# Sequential residue replacements in a nanobody modelled against SufE

The target is the Fe-S metabolism protein SufE from Pseudomonadota; the sequence shown may be one domain of it.

Target sequence: MTEMDNQEEIIETFDLFDDWLQKYQYIIDLGKELPELDKKYKVDKNLLAGCQSQVWLIHEYKDGLLHFYANSDAAIVSGLIALVMTIYSGQTPQYIVETEPDFIELIGLSSHLSQTRSNGLNAMIEKIQSIAQVHLD

Starting nanobody, numbered sequentially from its first residue: QVQLVESGGGLVQPGGSLRLSCAASRSLLDVEAAGWYRQAPGKERESVASHFSSGVTNYADSVKGRFTISRDNAKNTVYLQMNSLKPEDTAVYYCTTLHRGETRPSWGQGTQVTVSS

Backbone model:
């Protein structure tokens, strides 16, 4: 039985929206579900470079899976983080390295995001994939 | 709690022009997106023009080439220049913005545009 990939589910959900406001609202609502990162992790060593908004990222490797936790001070950015976590968090290092972020183009938001936000989103995914690469022998 | 106040609506002849203004109570430098929507009686609200933080603008097919969205950051004002107006442009026009940190878009109260044949 083939299960639908989380990335495929995201793309199908965004196909239901006709309007940028609906898409932005959905993303912001996903960001509201993002667990609050403990304040002790909101320090400079956990900041992602290249983000206009402050984004903190930590990870944990347990039972063969990588788990990522991140927060931001901007509502739309928190929603974008939630999308990234849905795809990449709780997955094997092999899956993470092999999974291209096709959703960025396919949900129709790449042209609406500033260059700085696009760079930050790509930087987060690259960081996640580099962390996963370390766990592959 | 961003306040948006639209102005510039009114009655105009077909082929005429109007410029709508939307004064925001908070800096447009914080904006993720701004836009104009319209709603005619008995119809659903529809997107007319949008301006994104990327600098990209989008327009409904029915208004392309006739309407232009712009903004003046010094005045915290979003504009909609409407040229070559048609009777089907008759609607209440609403300004909306999504500012950084807001979890819902802000909406104005609307301004009536009437294009009489």
């Amino acid at each position: 039985m083939t299960e639908m990939d989380n990335q495929e589910e995201i793309i199908e959900t965004f196909d239901l929206f006709d309007d940028w406001l609906q898409k932005y609202q959905y993303i912001i609502d996903l960001g509201k579900e993002l667990p609050e990162l403990d304040k002790k992790y909101k320090v400079d060593k956990n900041l992602l470079a290249g983000c206009q908004s402050q984004v903190w990222l930590i990870h944990e490797y347990k039972d063969g899976l990588l788990h990522f936790y991140a927060n931001s001070d901007a509502a739309i950015v928190s929603g974008l983080i939630a999308l990234v976590m849905t795809i990449y968090s709780g997955q094997t290092p092999q899956y993470i390295v092999e999974t291209e972020p096709d959703f960025i183009e396919l949900i129709g938001l790449s042209s609406h995001l500033s260059q700085t936000r696009s760079n930050g989103l790509n930087a987060m995914i690259e960081k996640i994939q580099s962390i996963a690469q370390v766990h592959l022998d | 709690q961003v306040q948006l106040v639209e102005s510039g609506g009114g009655l105009v002849q077909p082929g005429g022009s109007l410029r709508l203004s939307c004064a925001a109570s908070r800096s447009l430098l914080d904006v993720e997106a701004a836009g104009w929507y319209r709603q005619a009686p008995g119809k659903e609200r529809e997107s007319v023009a949008s301006h994104f933080s990327s600098g990209v603008t989008n327009y409904a097919d029915s208004v392309k080439g006739r309407f232009t969205i712009s903004r003046d950051n010094a005045k915290n004002t979003v504009y909609l220049q409407m040229n070559s107006l048609k009777p089907e442009d008759t609607a209440v026009y609403y300004c909306t913005t999504l500012h950084r940190g807001e979890t819902r878009p802000s909406w104005g109260q609307g301004t009536q545009v009437t294009v009489s044949s």

All structures and outcomes below were computed with a structure prediction model, and none has been tested at the bench.

## Round 1: Ser50→Tyr

This replacement in CDR2 of the starting design, the first incumbent, was predicted to impair binding severely, and Ser50 was kept. In the incumbent, Ser50 made a hydrogen bond to target Trp20 and lay against its ring. The tyrosine variant gave no reliably placed interface, so its contacts cannot be read. Tyrosine is much larger than serine, and a likely reason is that this close-fitting position had no room for it.

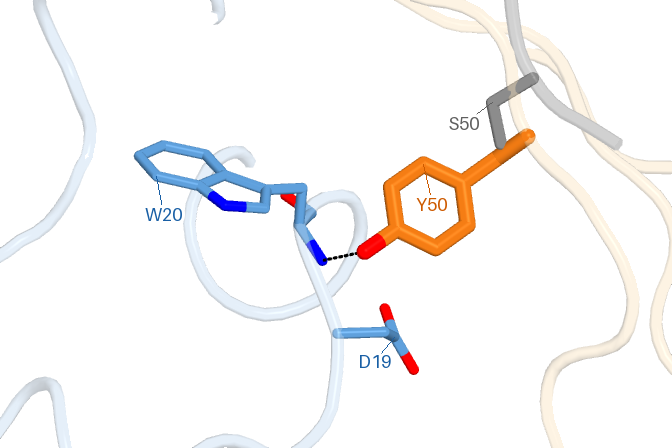
Ser50→Tyr in CDR2, with the old side chain in gray, the new one in orange and target residues Asp19 and Trp20 in blue. Dashes in these pictures mark polar contacts in a single prediction; the text follows the consensus of the predictions, so the two can differ.

## Round 2: Thr103→Ile

Replacing Thr103, in CDR3, with isoleucine caused a large fall in predicted affinity, and the starting design remained the incumbent. The threonine's backbone hydrogen-bonded to target Gln25, while its side chain rested against target Ile28 and Lys32. With isoleucine the model did not settle on a trustworthy arrangement. Isoleucine is bulkier and lacks the hydroxyl group, but the contacts do not show whether either difference was responsible.

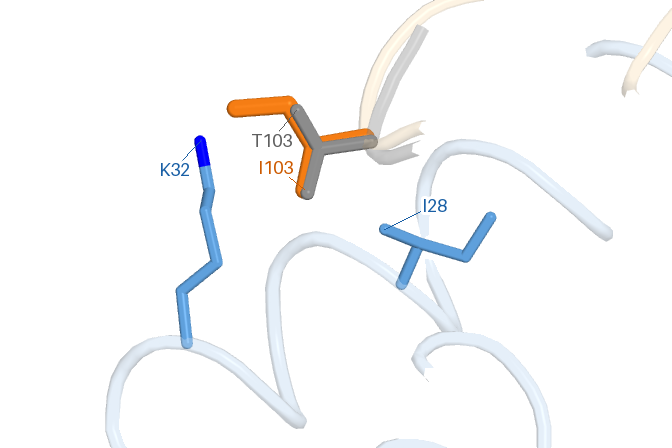
Thr103→Ile in CDR3, shown with target residues Ile28 and Lys32.

## Round 3: Ala33→Gly, Gly101→Leu and Pro105→Phe

Together, one replacement in CDR1 and two in CDR3 were predicted to improve binding, and the triple variant became the incumbent. Ala33 had packed against target Trp20; Gly33 made only slight contact with target Leu21. Leu101 gained little, lying at the edge of target Asp73. Phe105 kept the proline's contact with target Leu21 and added one with Gln25. Around them, Ser50 gave up its contacts with Trp20 and, like Phe52, moved against Leu21. The larger nonpolar surface of Phe105 may have helped, but the three effects were not separated.

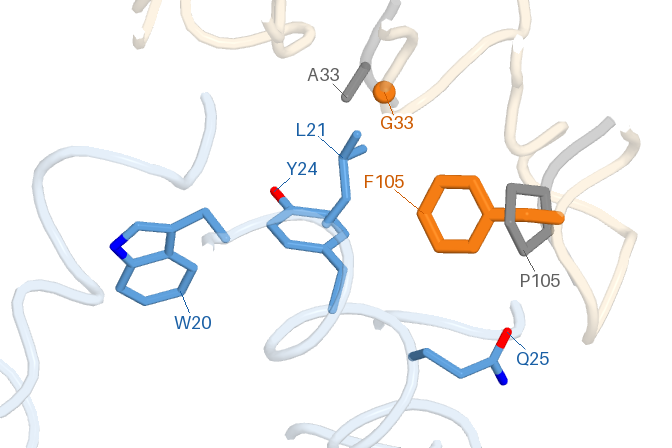
Pro105→Phe and Ala33→Gly, shown with target residues Trp20, Leu21, Tyr24 and Gln25.

## Round 4: Ser54→Arg, Val56→Gly and Leu98→Val

With these two CDR2 replacements and one in CDR3, the modelled interface deteriorated, and the incumbent stood. Ser54 had hydrogen-bonded to the backbone of target Ser111 and packed against His112 and Leu113; Arg54 turned instead to target Gln52. Val56 lost its packing on His112 when it became glycine, and the shorter Val98 only grazed target Ile28, where Leu98 had packed. Less nonpolar contact is a plausible cause, though the combination hides each replacement's share.

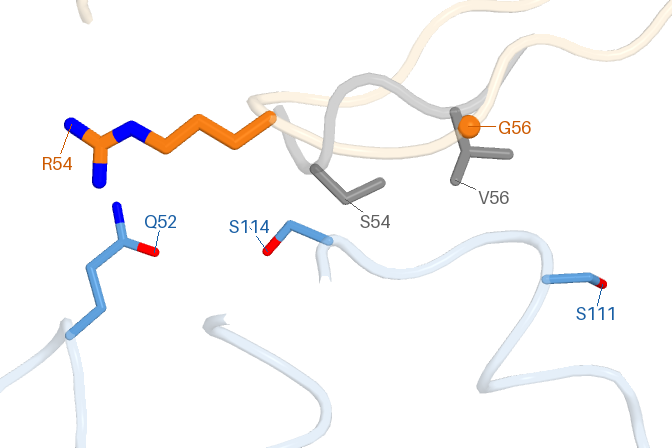
Ser54→Arg and Val56→Gly in CDR2, with the old binder laid onto the new pose and target residues Gln52, Ser111 and Ser114 drawn.

## Round 5: Gly35→Ile

Isoleucine at position 35, in CDR1, was expected to hurt binding badly, so Gly35 was retained. The glycine had only skirted target Leu21, and Ile35 packed against it properly. That gain came with losses nearby: Ser50 and Phe52 no longer packed on Leu21, and Phe105 left Gln25. The inference is that a bulky side chain here displaced neighbours that mattered more than the contact it made.

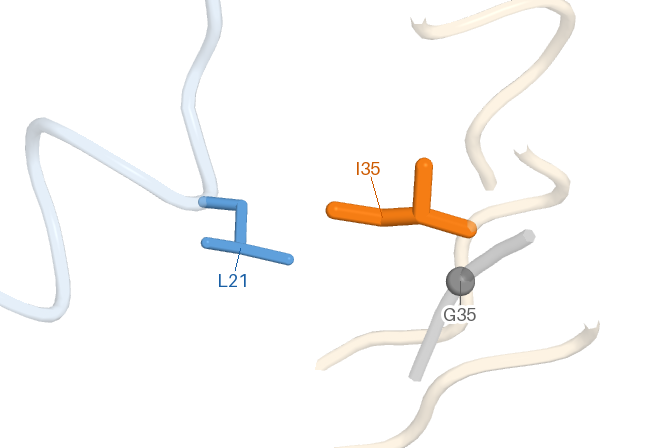
Gly35→Ile in CDR1, shown with target residue Leu21.

## Round 6: Arg100→Asp

Predicted affinity was essentially unchanged by this charge reversal in CDR3, and the incumbent kept Arg100. The arginine's backbone had paired with the backbone of target Ala75. Asp100 lost that bond and merely approached Ala75 and the positively charged target Arg117. Binder Glu32 also stopped packing on target Ile76, while the Phe105 backbone gained a hydrogen bond to Gln25. These mixed changes may have roughly cancelled.

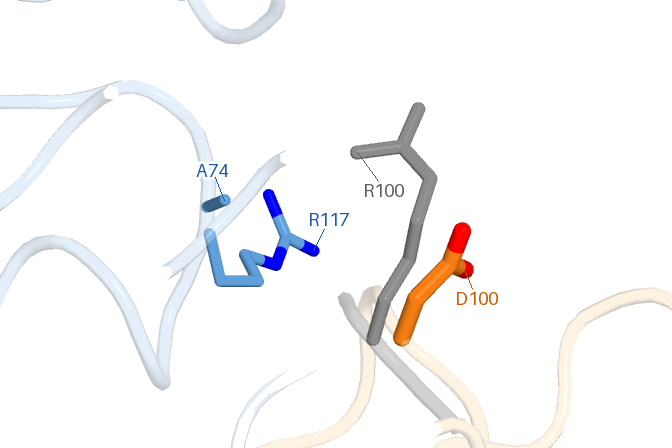
Arg100→Asp in CDR3, shown with target residues Ala74 and Arg117.

## Round 7: Arg100→Glu

The longer acidic side chain at the same CDR3 position also left predicted affinity about level, and Arg100 stayed. As with aspartate, the backbone pairing with target Ala75 disappeared, Glu100 came only loosely near Ala75 and Arg117, and Glu32 lost its packing on Ile76. An acid near Arg117 is a reasonable charge match, but in this model neither acid formed a salt bridge with it.

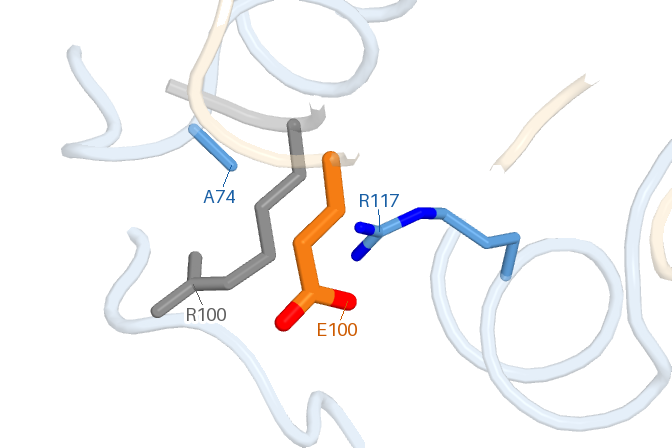
Arg100→Glu in CDR3, shown with target residues Ala74 and Arg117.

## Round 8: Phe52→Asp

Exchanging this CDR2 phenylalanine for aspartate lowered predicted affinity, and the incumbent was unchanged. Phe52 had lain against target Trp20, Leu21, Tyr24 and His112, a largely aromatic and nonpolar group. Asp52 kept only marginal contact with His112 and Leu113, and neighbouring Ser50 and Ser54 lost packing too. A small charged side chain is probably a poor substitute for an aromatic ring on such a surface.

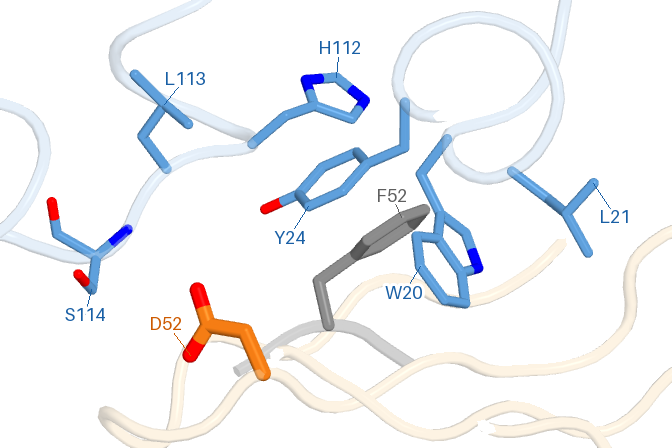
Phe52→Asp in CDR2, shown with target residues Trp20, Leu21, Tyr24, His112, Leu113 and Ser114.

## Round 9: Ser53→Gly

Removing the side chain of Ser53, in CDR2, made no real difference to predicted affinity, and the serine was kept. Both residues sat at the margin, with only faint contact to target Ser114. Val56 picked up packing on target Ser111, and Arg100 formed a hydrogen bond to Ser53 of the target, not the binder residue of the same number. In this incumbent, the serine side chain appeared to contribute little.

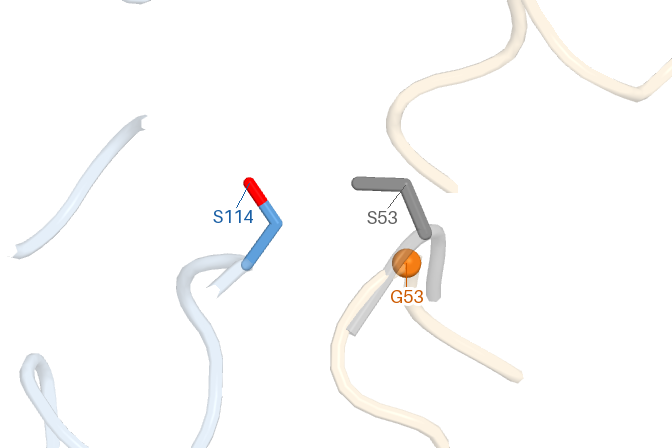
Ser53→Gly in CDR2, shown with target residue Ser114.

## Round 10: Gly35→Val

Valine in place of the CDR1 glycine was predicted to impair binding severely, and the incumbent again held. Gly35 had made only light contact with target Leu21. No dependable interface was modelled for Val35, so the loss cannot be traced contact by contact. Taken with the isoleucine result, however, it suggests that this position has little tolerance for a branched side chain.

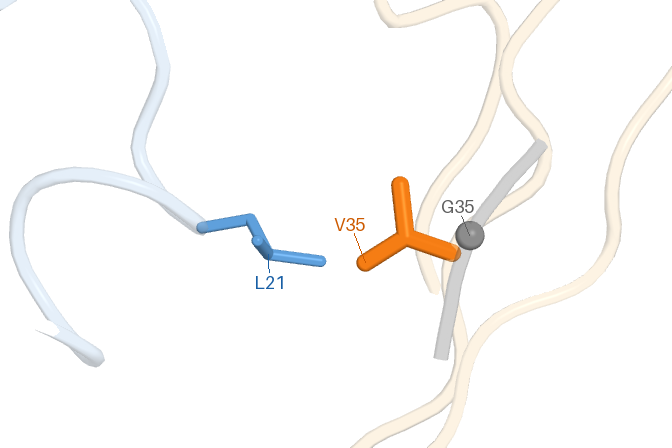
Gly35→Val in CDR1, shown with target residue Leu21.

## Round 11: Gly33→Met

This single CDR1 replacement was expected to help, and the methionine variant became the new incumbent. Gly33 had barely met target Leu21, whereas Met33 packed against both Leu21 and Trp20. Elsewhere, Ser54 gained a hydrogen bond to the backbone of His112, Leu98 reached Tyr24 and Trp107 reached Leu21, although Ser50, Phe52 and Val56 each lost a packing contact. A flexible, nonpolar side chain probably suits the surface formed by Trp20 and Leu21.

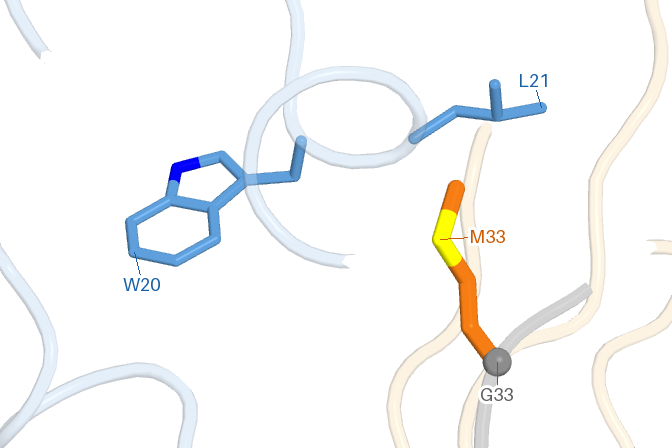
Gly33→Met in CDR1, shown with target residues Trp20 and Leu21.

## Round 12: Glu32→Asn

Turning this CDR1 glutamate into asparagine produced a steep drop in predicted affinity, so Glu32 remained. It had formed a salt bridge with target Arg117 and packed against Tyr24 and Ile76. The asparagine variant yielded no interface that could be read with confidence. Asparagine is shorter and carries no charge, so it cannot replace the salt bridge; that loss is the likeliest explanation.

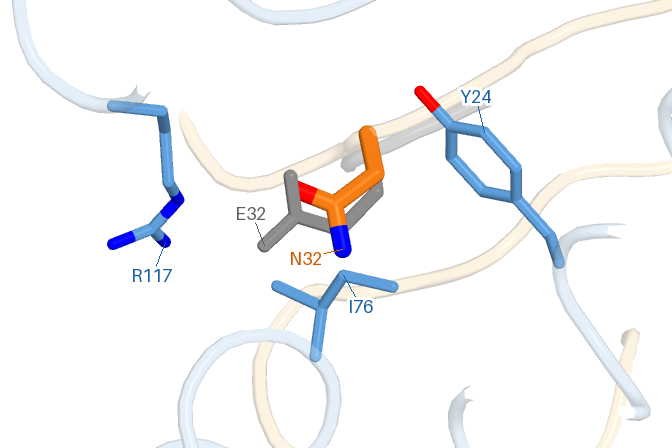
Glu32→Asn in CDR1, shown with target residues Tyr24, Ile76 and Arg117.

## Round 13: Arg100→Asp, with Met33 present

Tried again in CDR3 of the Met33 incumbent, this replacement raised predicted affinity, and Asp100 was carried forward. Arg100 had formed a salt bridge with target Asp73 but also lay near the like-charged Arg117. Asp100 gave up the first contact, made a salt bridge with Arg117 and preserved the backbone pairing with Ala75. Ser54 also gained backbone pairing with His112. Relief of the charge clash probably contributed; unlike in the earlier attempt, the acid now engaged Arg117 directly.

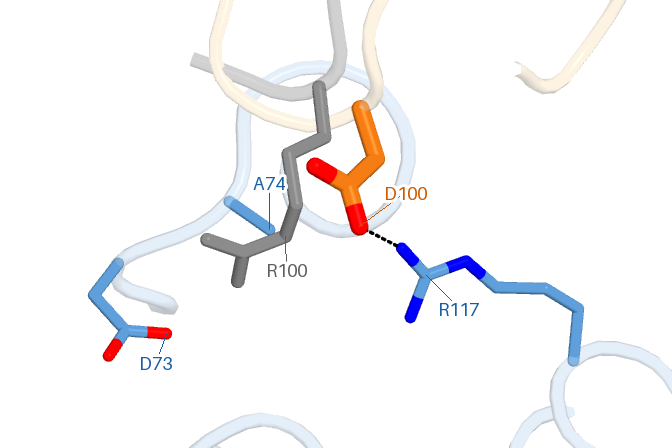
Arg100→Asp in CDR3 of the Met33 design, shown with target residues Asp73, Ala74 and Arg117.

## Round 14: Leu101→Arg

Arginine at this CDR3 position left predicted affinity much as it was, and Leu101 stayed in the incumbent. The leucine had only brushed target Asp73, Ala74 and Ala75. Arg101 formed a salt bridge with Asp73 and a hydrogen bond to its backbone, a sensible pairing of opposite charges. The contacts do not explain why these additions brought no predicted gain.

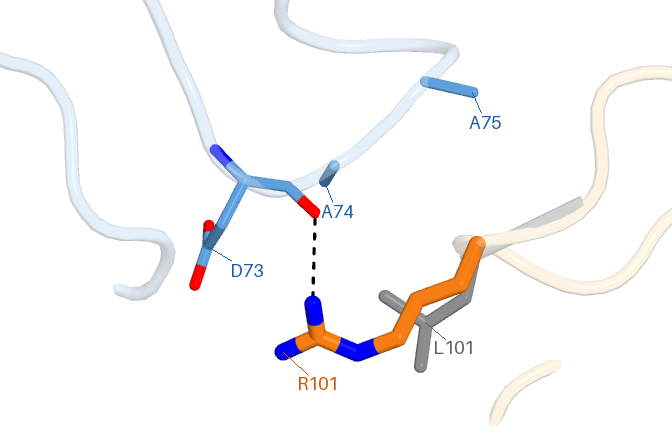
Leu101→Arg in CDR3, shown with target residues Asp73, Ala74 and Ala75.

## Round 15: Asp100→Arg, Leu101→Ser and Phe105→Trp

Made together in CDR3, these replacements sharply reduced predicted affinity, and all three were dropped. Arg100 kept its backbone pairing with target Ala75 but exchanged the salt bridge with Arg117 for like-charge proximity. Ser101 had no steady contact with the target. Trp105 still packed on Leu21 and formed a hydrogen bond to Gln25, but lost Tyr24. Restoring the charge clash may have hurt, although the combination does not prove it.

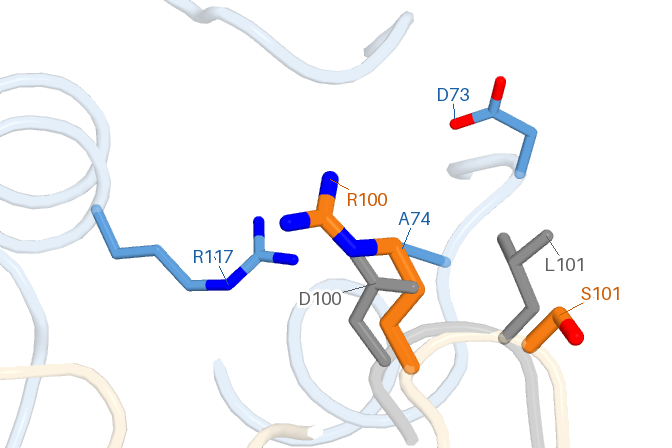
Asp100→Arg and Leu101→Ser in CDR3, shown with target residues Asp73, Ala74 and Arg117.

## Round 16: Leu28→Ile, Met33→Ala and Thr103→Val

Two CDR1 replacements and one in CDR3 gave a lower predicted affinity, leaving the incumbent in place. Residue 28 had no steady target contact before or after. Val103 kept every listed contact of Thr103: the backbone hydrogen bond to target Gln25 and the packing on Ile28 and Lys32. Ala33, by contrast, only touched Leu21, where Met33 had packed on Trp20, Leu21 and Tyr24. The lost methionine surface is the most visible candidate cause, but it was not isolated.

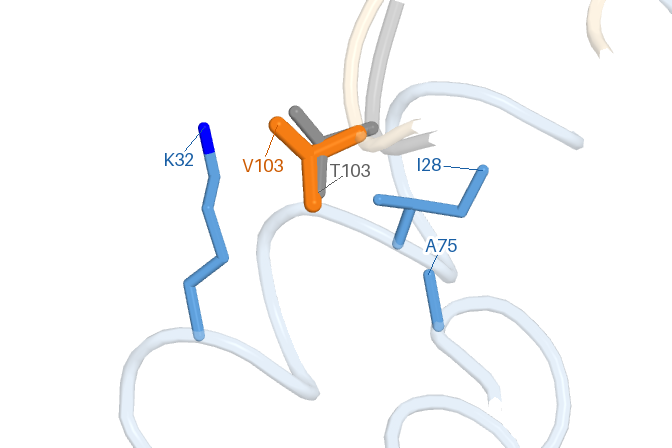
Thr103→Val in CDR3, shown with target residues Ile28, Lys32 and Ala75.

## Round 17: Leu28→Phe

An aromatic side chain at position 28, in CDR1, had no appreciable effect on predicted affinity, and Leu28 was retained. Neither leucine nor phenylalanine made steady contact with the target. The simplest inference is that the position lies too far from the modelled interface for added bulk to matter.

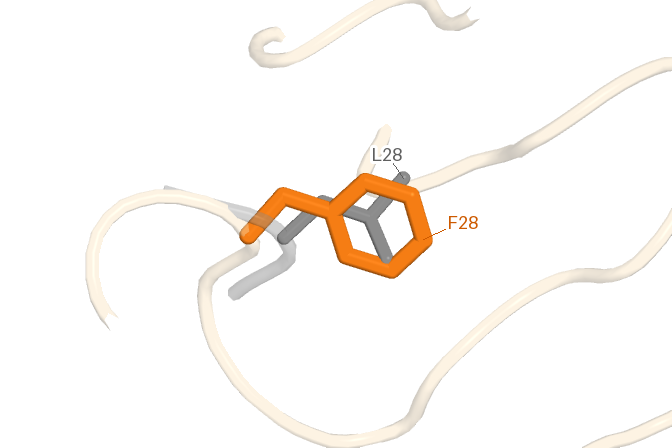
Leu28→Phe in CDR1, where no target residue is close enough to be drawn.

## Round 18: Met33→Val, Ser54→Leu and Asn58→Leu

This set, one replacement in CDR1 and two in CDR2, was predicted to impair binding severely, and the incumbent survived. Met33 had covered target Trp20, Leu21 and Tyr24. Ser54 had hydrogen-bonded to the backbone of Ser111 and His112, while Asn58 lay at the edge of Trp20 and His112. The variant's placement was too uncertain to interpret. Leucine cannot supply the serine's side-chain hydrogen bonds, a possible factor among three untested separately.

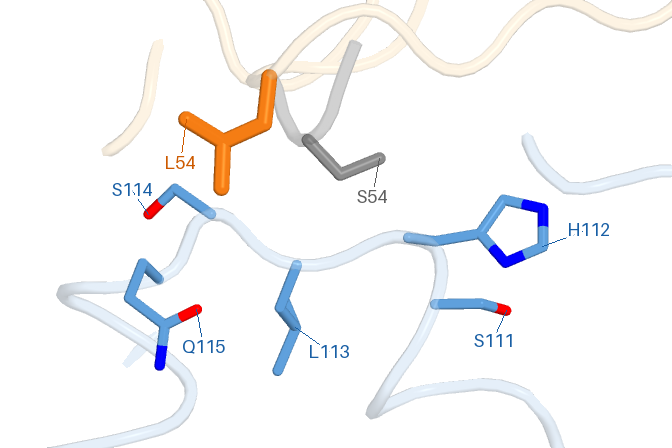
Ser54→Leu in CDR2, with the variant laid onto the earlier design's pose and target residues Ser111, His112, Leu113, Ser114 and Gln115 drawn.

## The final design

The best design overall was the incumbent from round 13. It differs from the start by Ala33→Met, Arg100→Asp, Gly101→Leu and Pro105→Phe, and its predicted affinity is much higher. Confidence in its modelled interface is moderate.

Final nanobody sequence: QVQLVESGGGLVQPGGSLRLSCAASRSLLDVEMAGWYRQAPGKERESVASHFSSGVTNYADSVKGRFTISRDNAKNTVYLQMNSLKPEDTAVYYCTTLHDLETRFSWGQGTQVTVSS

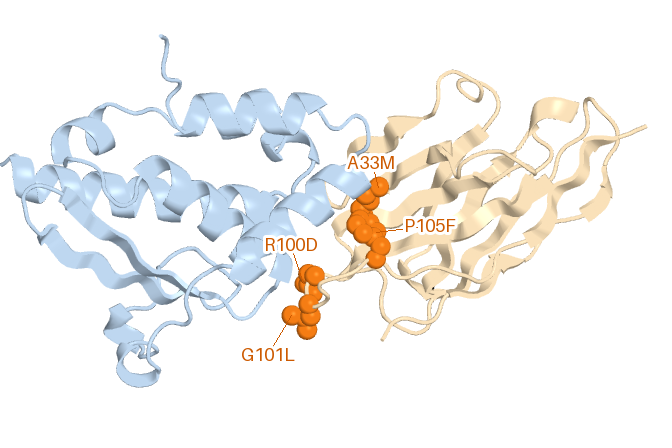
The whole final complex, with the target in pale blue, the binder in pale orange and the side chains that differ from the start as orange spheres.

## What this target wants from a binder

The predictions favor a nonpolar and aromatic centre facing target Trp20, Leu21 and Tyr24. Met33 and Phe52 serve it well, and single replacements support both. Phe105 also fits, though it arrived with two other changes. Position 35 should stay glycine: both branched side chains tried there were strongly disfavored. Ser50 should stay small, since tyrosine fared badly.

Around that centre, charge matters. Glu32 appears important opposite target Arg117. An acid at position 100 can help as well, but the benefit appeared only with Met33 present, so it depends on context. Ser54 offers hydrogen bonds to the backbone of Ser111 and His112; arginine and leucine there accompanied losses, but never alone. At position 103, threonine is the safest choice: isoleucine was strongly disfavored, while valine kept the contacts in a weaker combination.

Positions 28 and 101 offered little when changed singly, as did position 53 in an earlier incumbent. The predictions advise against bulk at positions 35 and 50, charge in place of Phe52, and loss of the negative charge at Glu32.